Researcher: The target is a cold-shock domain protein: MAAGTVKWFNAEKGFGFIEQDGGGADVFAHYSNIAAQGFRELLEGQKVNFDIAQGQKGPTAENIVPA

The starting antibody Fv is: VH: QVQLVQSGGEVKKPGASVKVSCKASGYTLTDVVISWVRQAPGQGLEWMGWIIPRGPPPKYAQKVQGRVSMTIDTHTSTANMELRSLRSDDTAVYYCAKEELFVYPDDDNYGLDVWGQGTTVTVSS VL: DVVMTQSPLSLPVTLGQPASISCRSSQSLLDSNGNTYLSWFQQRPGQSPRRLIYKASNRASGVPDRFSGSGSGTDFTLKISRVEAEDVGVYYCMQDLESPFTFGGGTKVEIK

Modeller: All structures and binding effects here are computed predictions, not measurements.

Researcher: Numbering each chain sequentially, does heavy-chain D31Y/Y104Q/D106N strengthen the hold on the target?

Modeller: Yes, it strengthens predicted binding and becomes the working design. Heavy-chain Asp31 only grazes the target, whereas tyrosine rests against target Phe28, His30 and Thr60 and hydrogen-bonds to Asn33. Heavy-chain Gln104 trades the old ring's contacts for a bond to the target's Lys57 backbone. D106N loses a salt bridge to target Lys7 but removes a like charge near Asp26. A ring at 31 plausibly suits its aromatic neighbours, though no substitution is tested alone.

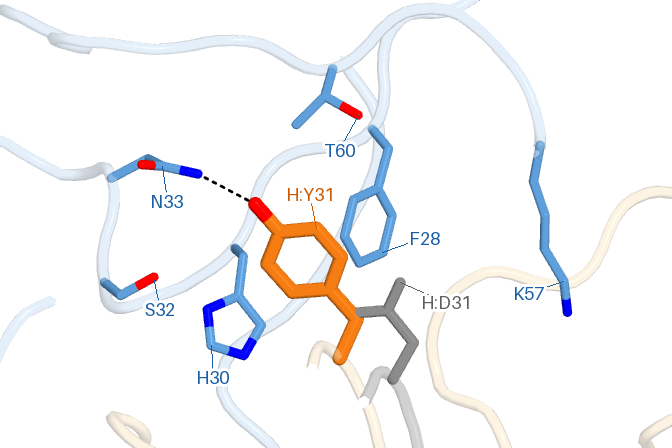
Heavy-chain D31Y, with the old side chain gray, the new one orange, and target residues including Phe28, His30 and Thr60 blue. These views use one predicted model apiece and draw its polar contacts as dashes; the discussion ignores those that don't recur across predictions.

Researcher: With heavy-chain W50L/K59S/V103L, does the binder become less sticky?

Modeller: Yes, far less sticky in the prediction, with no reliable pose. Heavy-chain Trp50 lies against target Glu12 and Lys13, and heavy-chain Lys59 pairs with that glutamate. The smaller replacements probably sacrifice both surface coverage and charge pairing. Heavy-chain Val103 has little contact to lose.

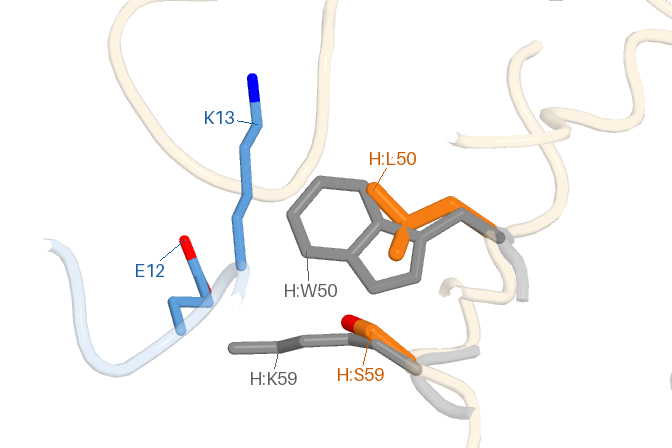
Heavy-chain W50L/K59S overlaid on the earlier pose, beside target Glu12 and Lys13.

Researcher: What happens to binding with heavy-chain Y31P/E100D/L101F?

Modeller: It is predicted to deteriorate sharply, and the placement is uncertain. Proline removes the tyrosine ring, aspartate shortens the reach toward target Lys57, and phenylalanine may crowd leucine's place against target Lys13, Phe15 and Phe28.

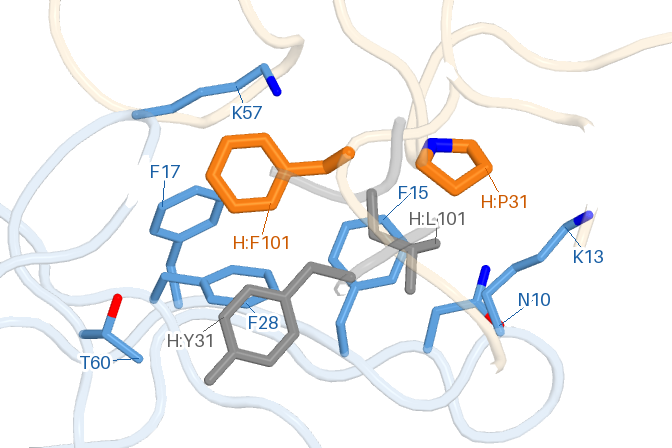
Heavy-chain Y31P/L101F near target Phe15, Phe28 and Thr60.

Researcher: With heavy-chain K59R/E99Y/Q104N, is binding tightened or loosened?

Modeller: Loosened, by the look of the prediction. Arginine preserves the salt bridge to target Glu12, but tyrosine reduces the one with target Lys13 to a hydrogen bond. Asparagine loses the bond to the target's Lys57 backbone, perhaps because it is shorter.

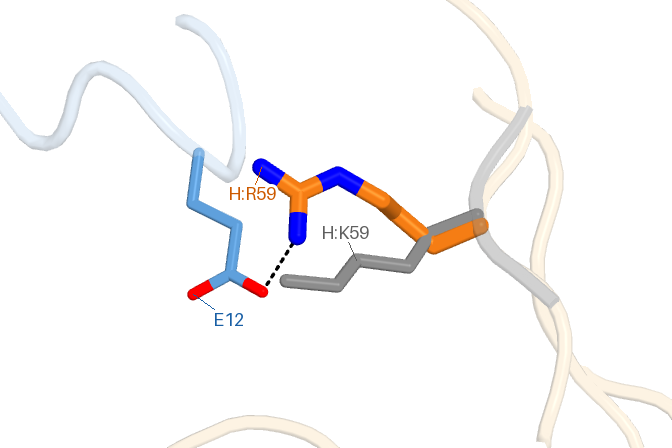
Heavy-chain K59R beside target Glu12.

Researcher: Does heavy-chain Y31S/P56A with light-chain N33R strengthen the hold?

Modeller: No, predicted binding gets much weaker, without a dependable pose. Serine gives up the ring against target Phe28 and His30, and alanine may loosen proline's fit against target Lys13, Gly14 and Tyr31. Light-chain Asn33 only brushes target Trp8, and arginine's effect there is unclear.

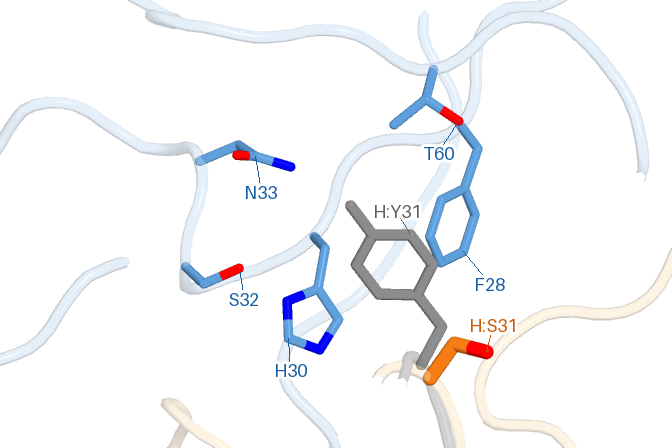
Heavy-chain Y31S overlaid on the earlier pose, near target Phe28, His30 and Asn33.

Researcher: Is the binder less sticky with heavy-chain P57V/F102L and light-chain N33Y?

Modeller: Yes, much less sticky, as modelled. Heavy-chain Phe102 nestles against target Phe17, Phe28, Lys57 and Gly58, while leucine merely skims Phe28. That loss probably outweighs light-chain Tyr33's new contacts with target Trp8 and Glu44. Heavy-chain position 57 makes little contact either way.

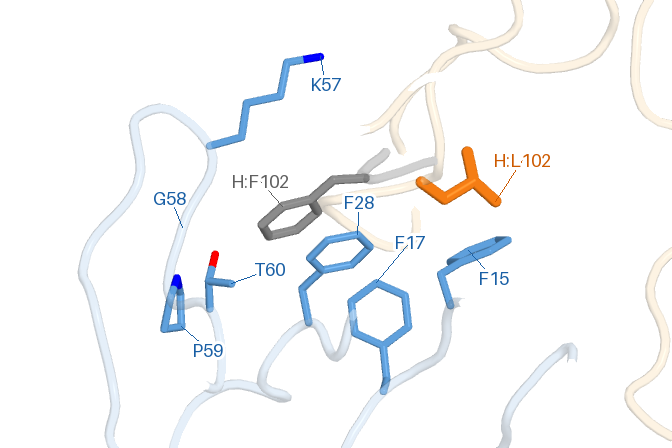
Heavy-chain F102L among target Phe17, Phe28 and Lys57.

Researcher: What happens when the binder carries heavy-chain Y31D/L101Q/F102Y?

Modeller: Binding is expected to deteriorate. Heavy-chain Tyr102 keeps the ring contacts and bonds to the target's Pro59 backbone. However, aspartate loses the contacts with target Phe28, His30 and Thr60, and glutamine puts a polar amide against target Phe15 and Phe28, probably a poorer match than leucine.

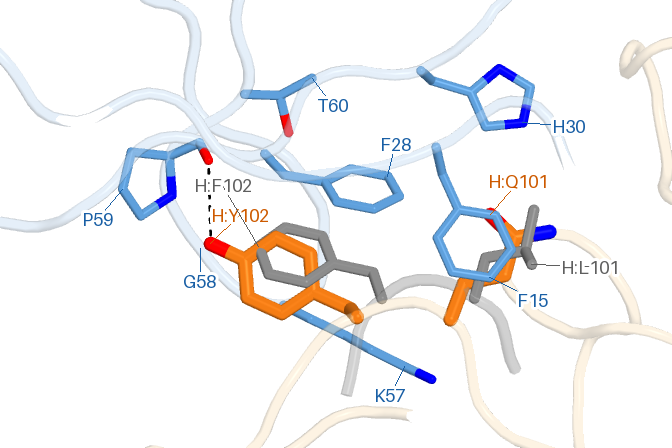
Heavy-chain L101Q/F102Y near target Phe15, Phe28 and Pro59.

Researcher: Does heavy-chain P56F/K59Q/F102W tighten or loosen binding?

Modeller: It loosens predicted binding, and the pose is different. Heavy-chain Phe56 takes over the target patch around Phe17 and Lys57, while heavy-chain Trp102 sits against target Phe15, Phe28 and His30. Glutamine loses the salt bridge to target Glu12. The larger rings apparently rearrange the interface rather than extend it.

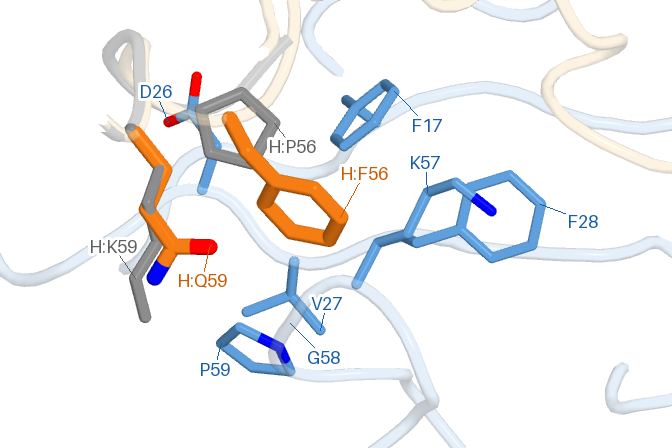
Heavy-chain P56F/K59Q, with the old binder overlaid on the new pose, near target Phe17, Phe28 and Lys57.

Researcher: Does heavy-chain R54I/L101Y/F102M strengthen binding?

Modeller: No, computed binding gets far weaker, and no clear pose emerges. Heavy-chain Arg54 is peripheral, so the likelier cause is changing both heavy-chain Leu101 and Phe102, which together cover target Phe15, Phe17 and Phe28.

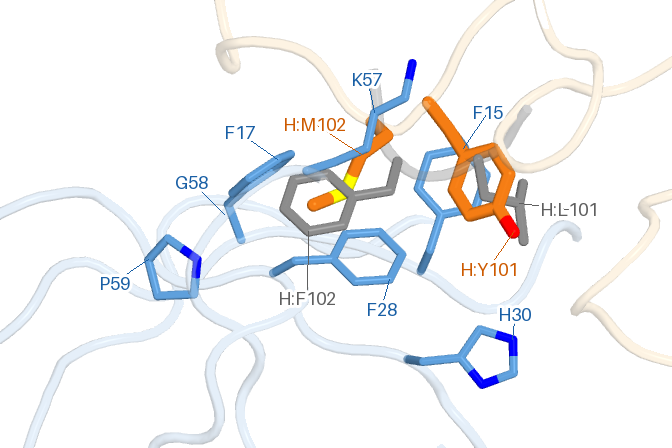
Heavy-chain L101Y/F102M near target Phe15, Phe17 and Phe28.

Researcher: With heavy-chain Y31K/L101G and light-chain F101Y, is the binder less sticky?

Modeller: Yes, it is predicted to be far less sticky, with its position unresolved. Lysine and glycine remove a ring and a hydrophobic side chain from around target Phe28, probably leaving it poorly covered. The light-chain substitution adds a hydroxyl to a ring that contacts target Lys13, with unknown effect.

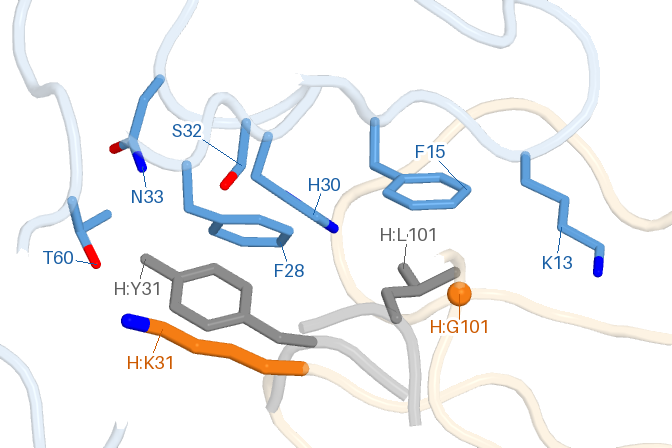
Heavy-chain Y31K/L101G overlaid on the earlier pose, near target Phe15, Phe28 and His30.

Researcher: What happens with heavy-chain I52W/F102Q and light-chain S99H?

Modeller: Predicted binding deteriorates greatly, leaving no trustworthy pose. Glutamine removes the ring against target Phe17 and Phe28. Tryptophan may crowd target Lys13, where isoleucine fits, and histidine may disrupt serine's hydrogen bond to target Glu12.

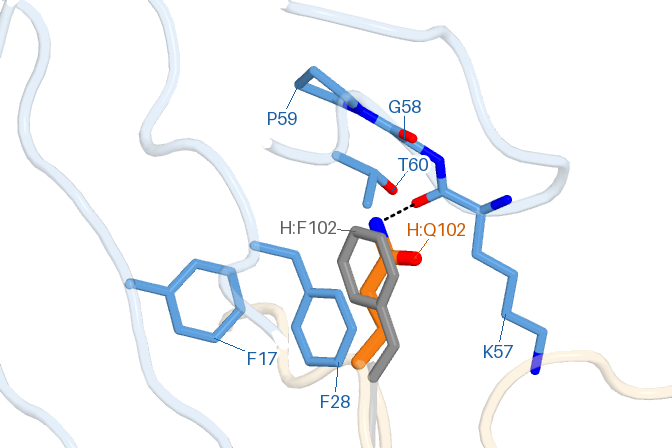
Heavy-chain F102Q near target Phe17, Phe28 and Lys57.

Researcher: With heavy-chain L101Y/V103I/N109L, is binding tightened or loosened?

Modeller: Loosened, according to the prediction. Tyrosine reaches target His30 and the Lys13 backbone, and isoleucine settles against target Phe28 and Lys57. But heavy-chain Phe102 loses target Phe17 and Phe28, and heavy-chain positions 102 and 109 both lose hydrogen bonds to target Lys57. The added bulk may displace a useful neighbour.

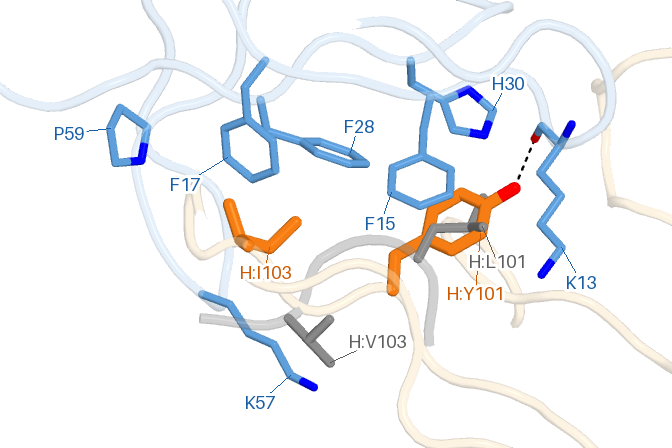
Heavy-chain L101Y/V103I near target Phe15, Phe28, His30 and Lys57.

Researcher: Does heavy-chain W50Y/P57L/V103Y strengthen the hold?

Modeller: No, modelled binding gets much weaker. Heavy-chain Tyr50 hydrogen-bonds to target Glu12 but gives up Lys13, heavy-chain Tyr103 reaches target Phe15, and the leucine finds no lasting partner. Heavy-chain Phe102 also loses target Phe17. With several gains elsewhere, the contacts don't explain so large a drop.

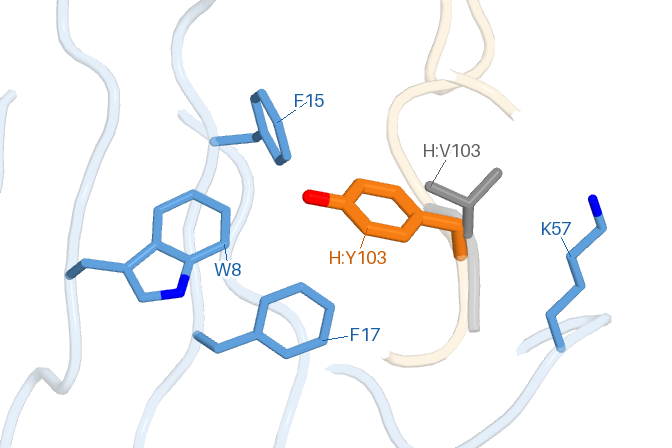
Heavy-chain V103Y near target Trp8, Phe15 and Phe17.

Researcher: Does heavy-chain R54K/P56R/F102Y make the binder less sticky?

Modeller: Yes, far less sticky by prediction. Lysine stays peripheral and tyrosine keeps the ring contacts. Arginine exchanges proline's fit against target Lys13 and Gly14 for bonds to the target's Ala11 and Arg40 backbone, and light-chain Phe101 also loses target Lys13. Losing proline's rigidity may matter, but the cause is unclear.

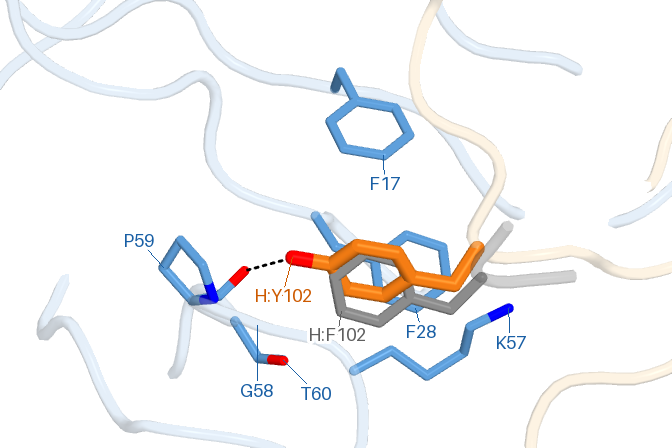
Heavy-chain F102Y near target Phe17, Phe28 and Pro59.

Researcher: What happens to binding with heavy-chain R54L/E99T/E100T?

Modeller: It is expected to deteriorate sharply. Leucine, like arginine, only skirts target His30, Tyr31 and Ser32. The neutral threonines lose the salt bridges to target Lys13 and Lys57, probably the main cost, despite new contacts from heavy-chain Val103.

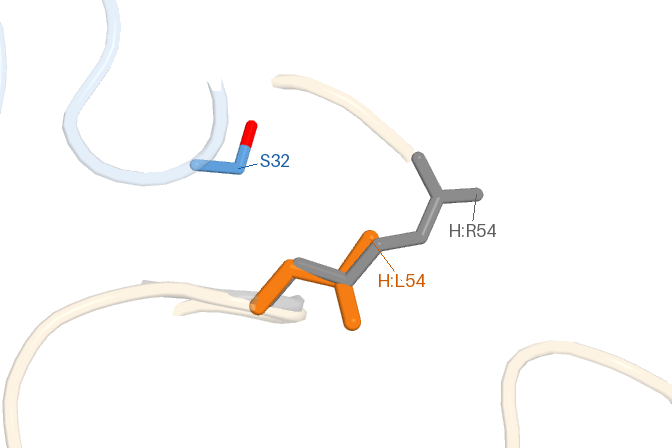
Heavy-chain R54L beside target Ser32.

Researcher: Is binding tightened or loosened by heavy-chain E99P/L101I/D107I?

Modeller: Greatly loosened in the prediction, with no settled pose. Proline removes the charge paired with target Lys13 and may distort the loop. Isoleucine branches nearer the backbone than leucine and may fit target Phe15 and Phe28 less well. Heavy-chain Asp107 has only a glancing contact with target Lys57 to lose.

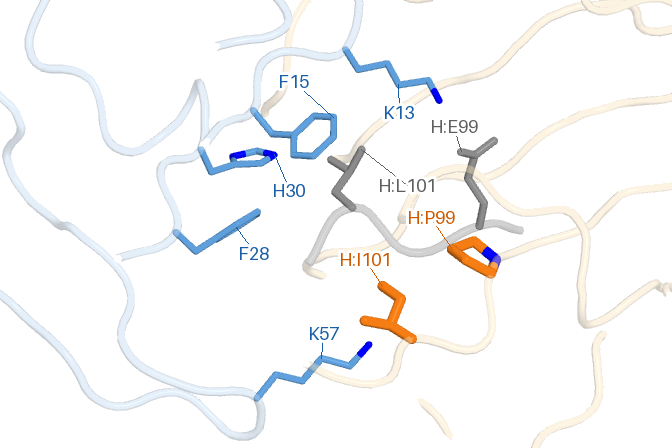
Heavy-chain E99P/L101I overlaid on the earlier pose, near target Lys13, Phe15 and Phe28.

Researcher: Does heavy-chain Y31S/G55Y/P56E strengthen binding?

Modeller: No, predicted binding gets far weaker, and the placement is unreliable. Serine again removes the ring against target Phe28 and His30. Replacing glycine and proline together may also reshape the loop beside target Lys13 and Tyr31.

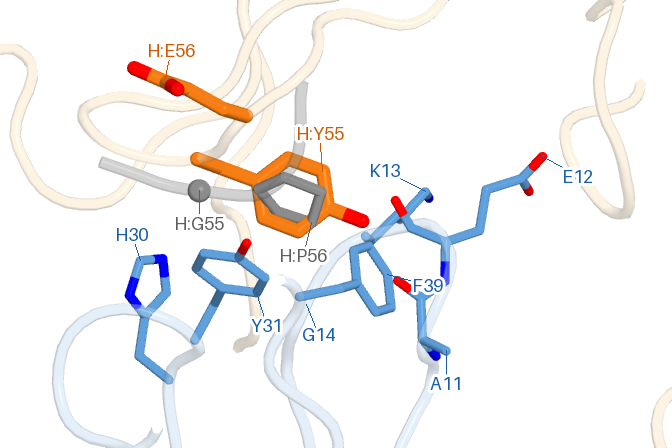
Heavy-chain G55Y/P56E overlaid on the earlier pose, near target Lys13, His30 and Tyr31.

Researcher: With heavy-chain R54K/G55T/L101M, does the binder become less sticky?

Modeller: No, it is predicted to be stickier, and becomes the working design. Two marginal positions now engage: heavy-chain Lys54 lies against target His30 and bonds to it through its own backbone, while heavy-chain Thr55 contacts target Tyr31 and hydrogen-bonds to His30 and the Lys13 backbone. Methionine keeps leucine's contacts with target Phe15 and Phe28, though not Lys13.

The pose shifts, so heavy-chain Tyr31 leaves target Phe28, His30 and Asn33 for Lys57, and heavy-chain Gln104 bonds to target Trp8. The small, polar threonine plausibly helps, but the round doesn't isolate it.

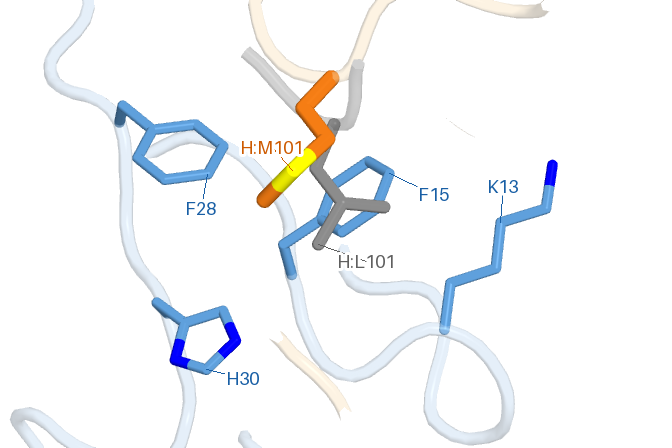
Heavy-chain L101M near target Lys13, Phe15, Phe28 and His30.

Researcher: Which design is best overall?

Modeller: The one carrying heavy-chain D31Y/R54K/G55T/L101M/Y104Q/D106N, with the light chain unchanged. It is predicted to bind better than the start, with moderate confidence in the interface.

Its sequence is: VH: QVQLVQSGGEVKKPGASVKVSCKASGYTLTYVVISWVRQAPGQGLEWMGWIIPKTPPPKYAQKVQGRVSMTIDTHTSTANMELRSLRSDDTAVYYCAKEEMFVQPNDDNYGLDVWGQGTTVTVSS VL: DVVMTQSPLSLPVTLGQPASISCRSSQSLLDSNGNTYLSWFQQRPGQSPRRLIYKASNRASGVPDRFSGSGSGTDFTLKISRVEAEDVGVYYCMQDLESPFTFGGGTKVEIK

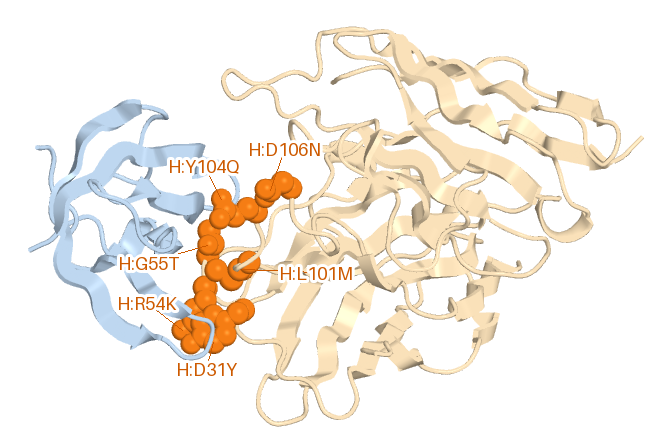
The final complex, with the target pale blue, the binder pale orange and side chains that differ from the start as orange spheres.

Researcher: What does this target want from a binder?

Modeller: The predictions favor hydrophobic cover for target Phe15 and Phe28, from methionine or leucine at heavy-chain 101 and phenylalanine at 102. Around that, they favor complementary charges: heavy-chain Lys59 for target Glu12, heavy-chain Glu99 for target Lys13 and, at least before the pose shifts, heavy-chain Glu100 for target Lys57. Heavy-chain Trp50 and Ile52 flank target Lys13, and light-chain Ser99 bonds to target Glu12.

They also favor tyrosine at heavy-chain 31, heavy-chain Lys54 and Thr55 beside target His30, and heavy-chain Gln104, whose amide suits target Lys7, Trp8 and Asp26.

They argue against removing those charges, replacing heavy-chain Pro56 or Phe102, or putting a ring, glycine, glutamine or isoleucine at heavy-chain 101. Every round combines substitutions, so each of these preferences remains an inference.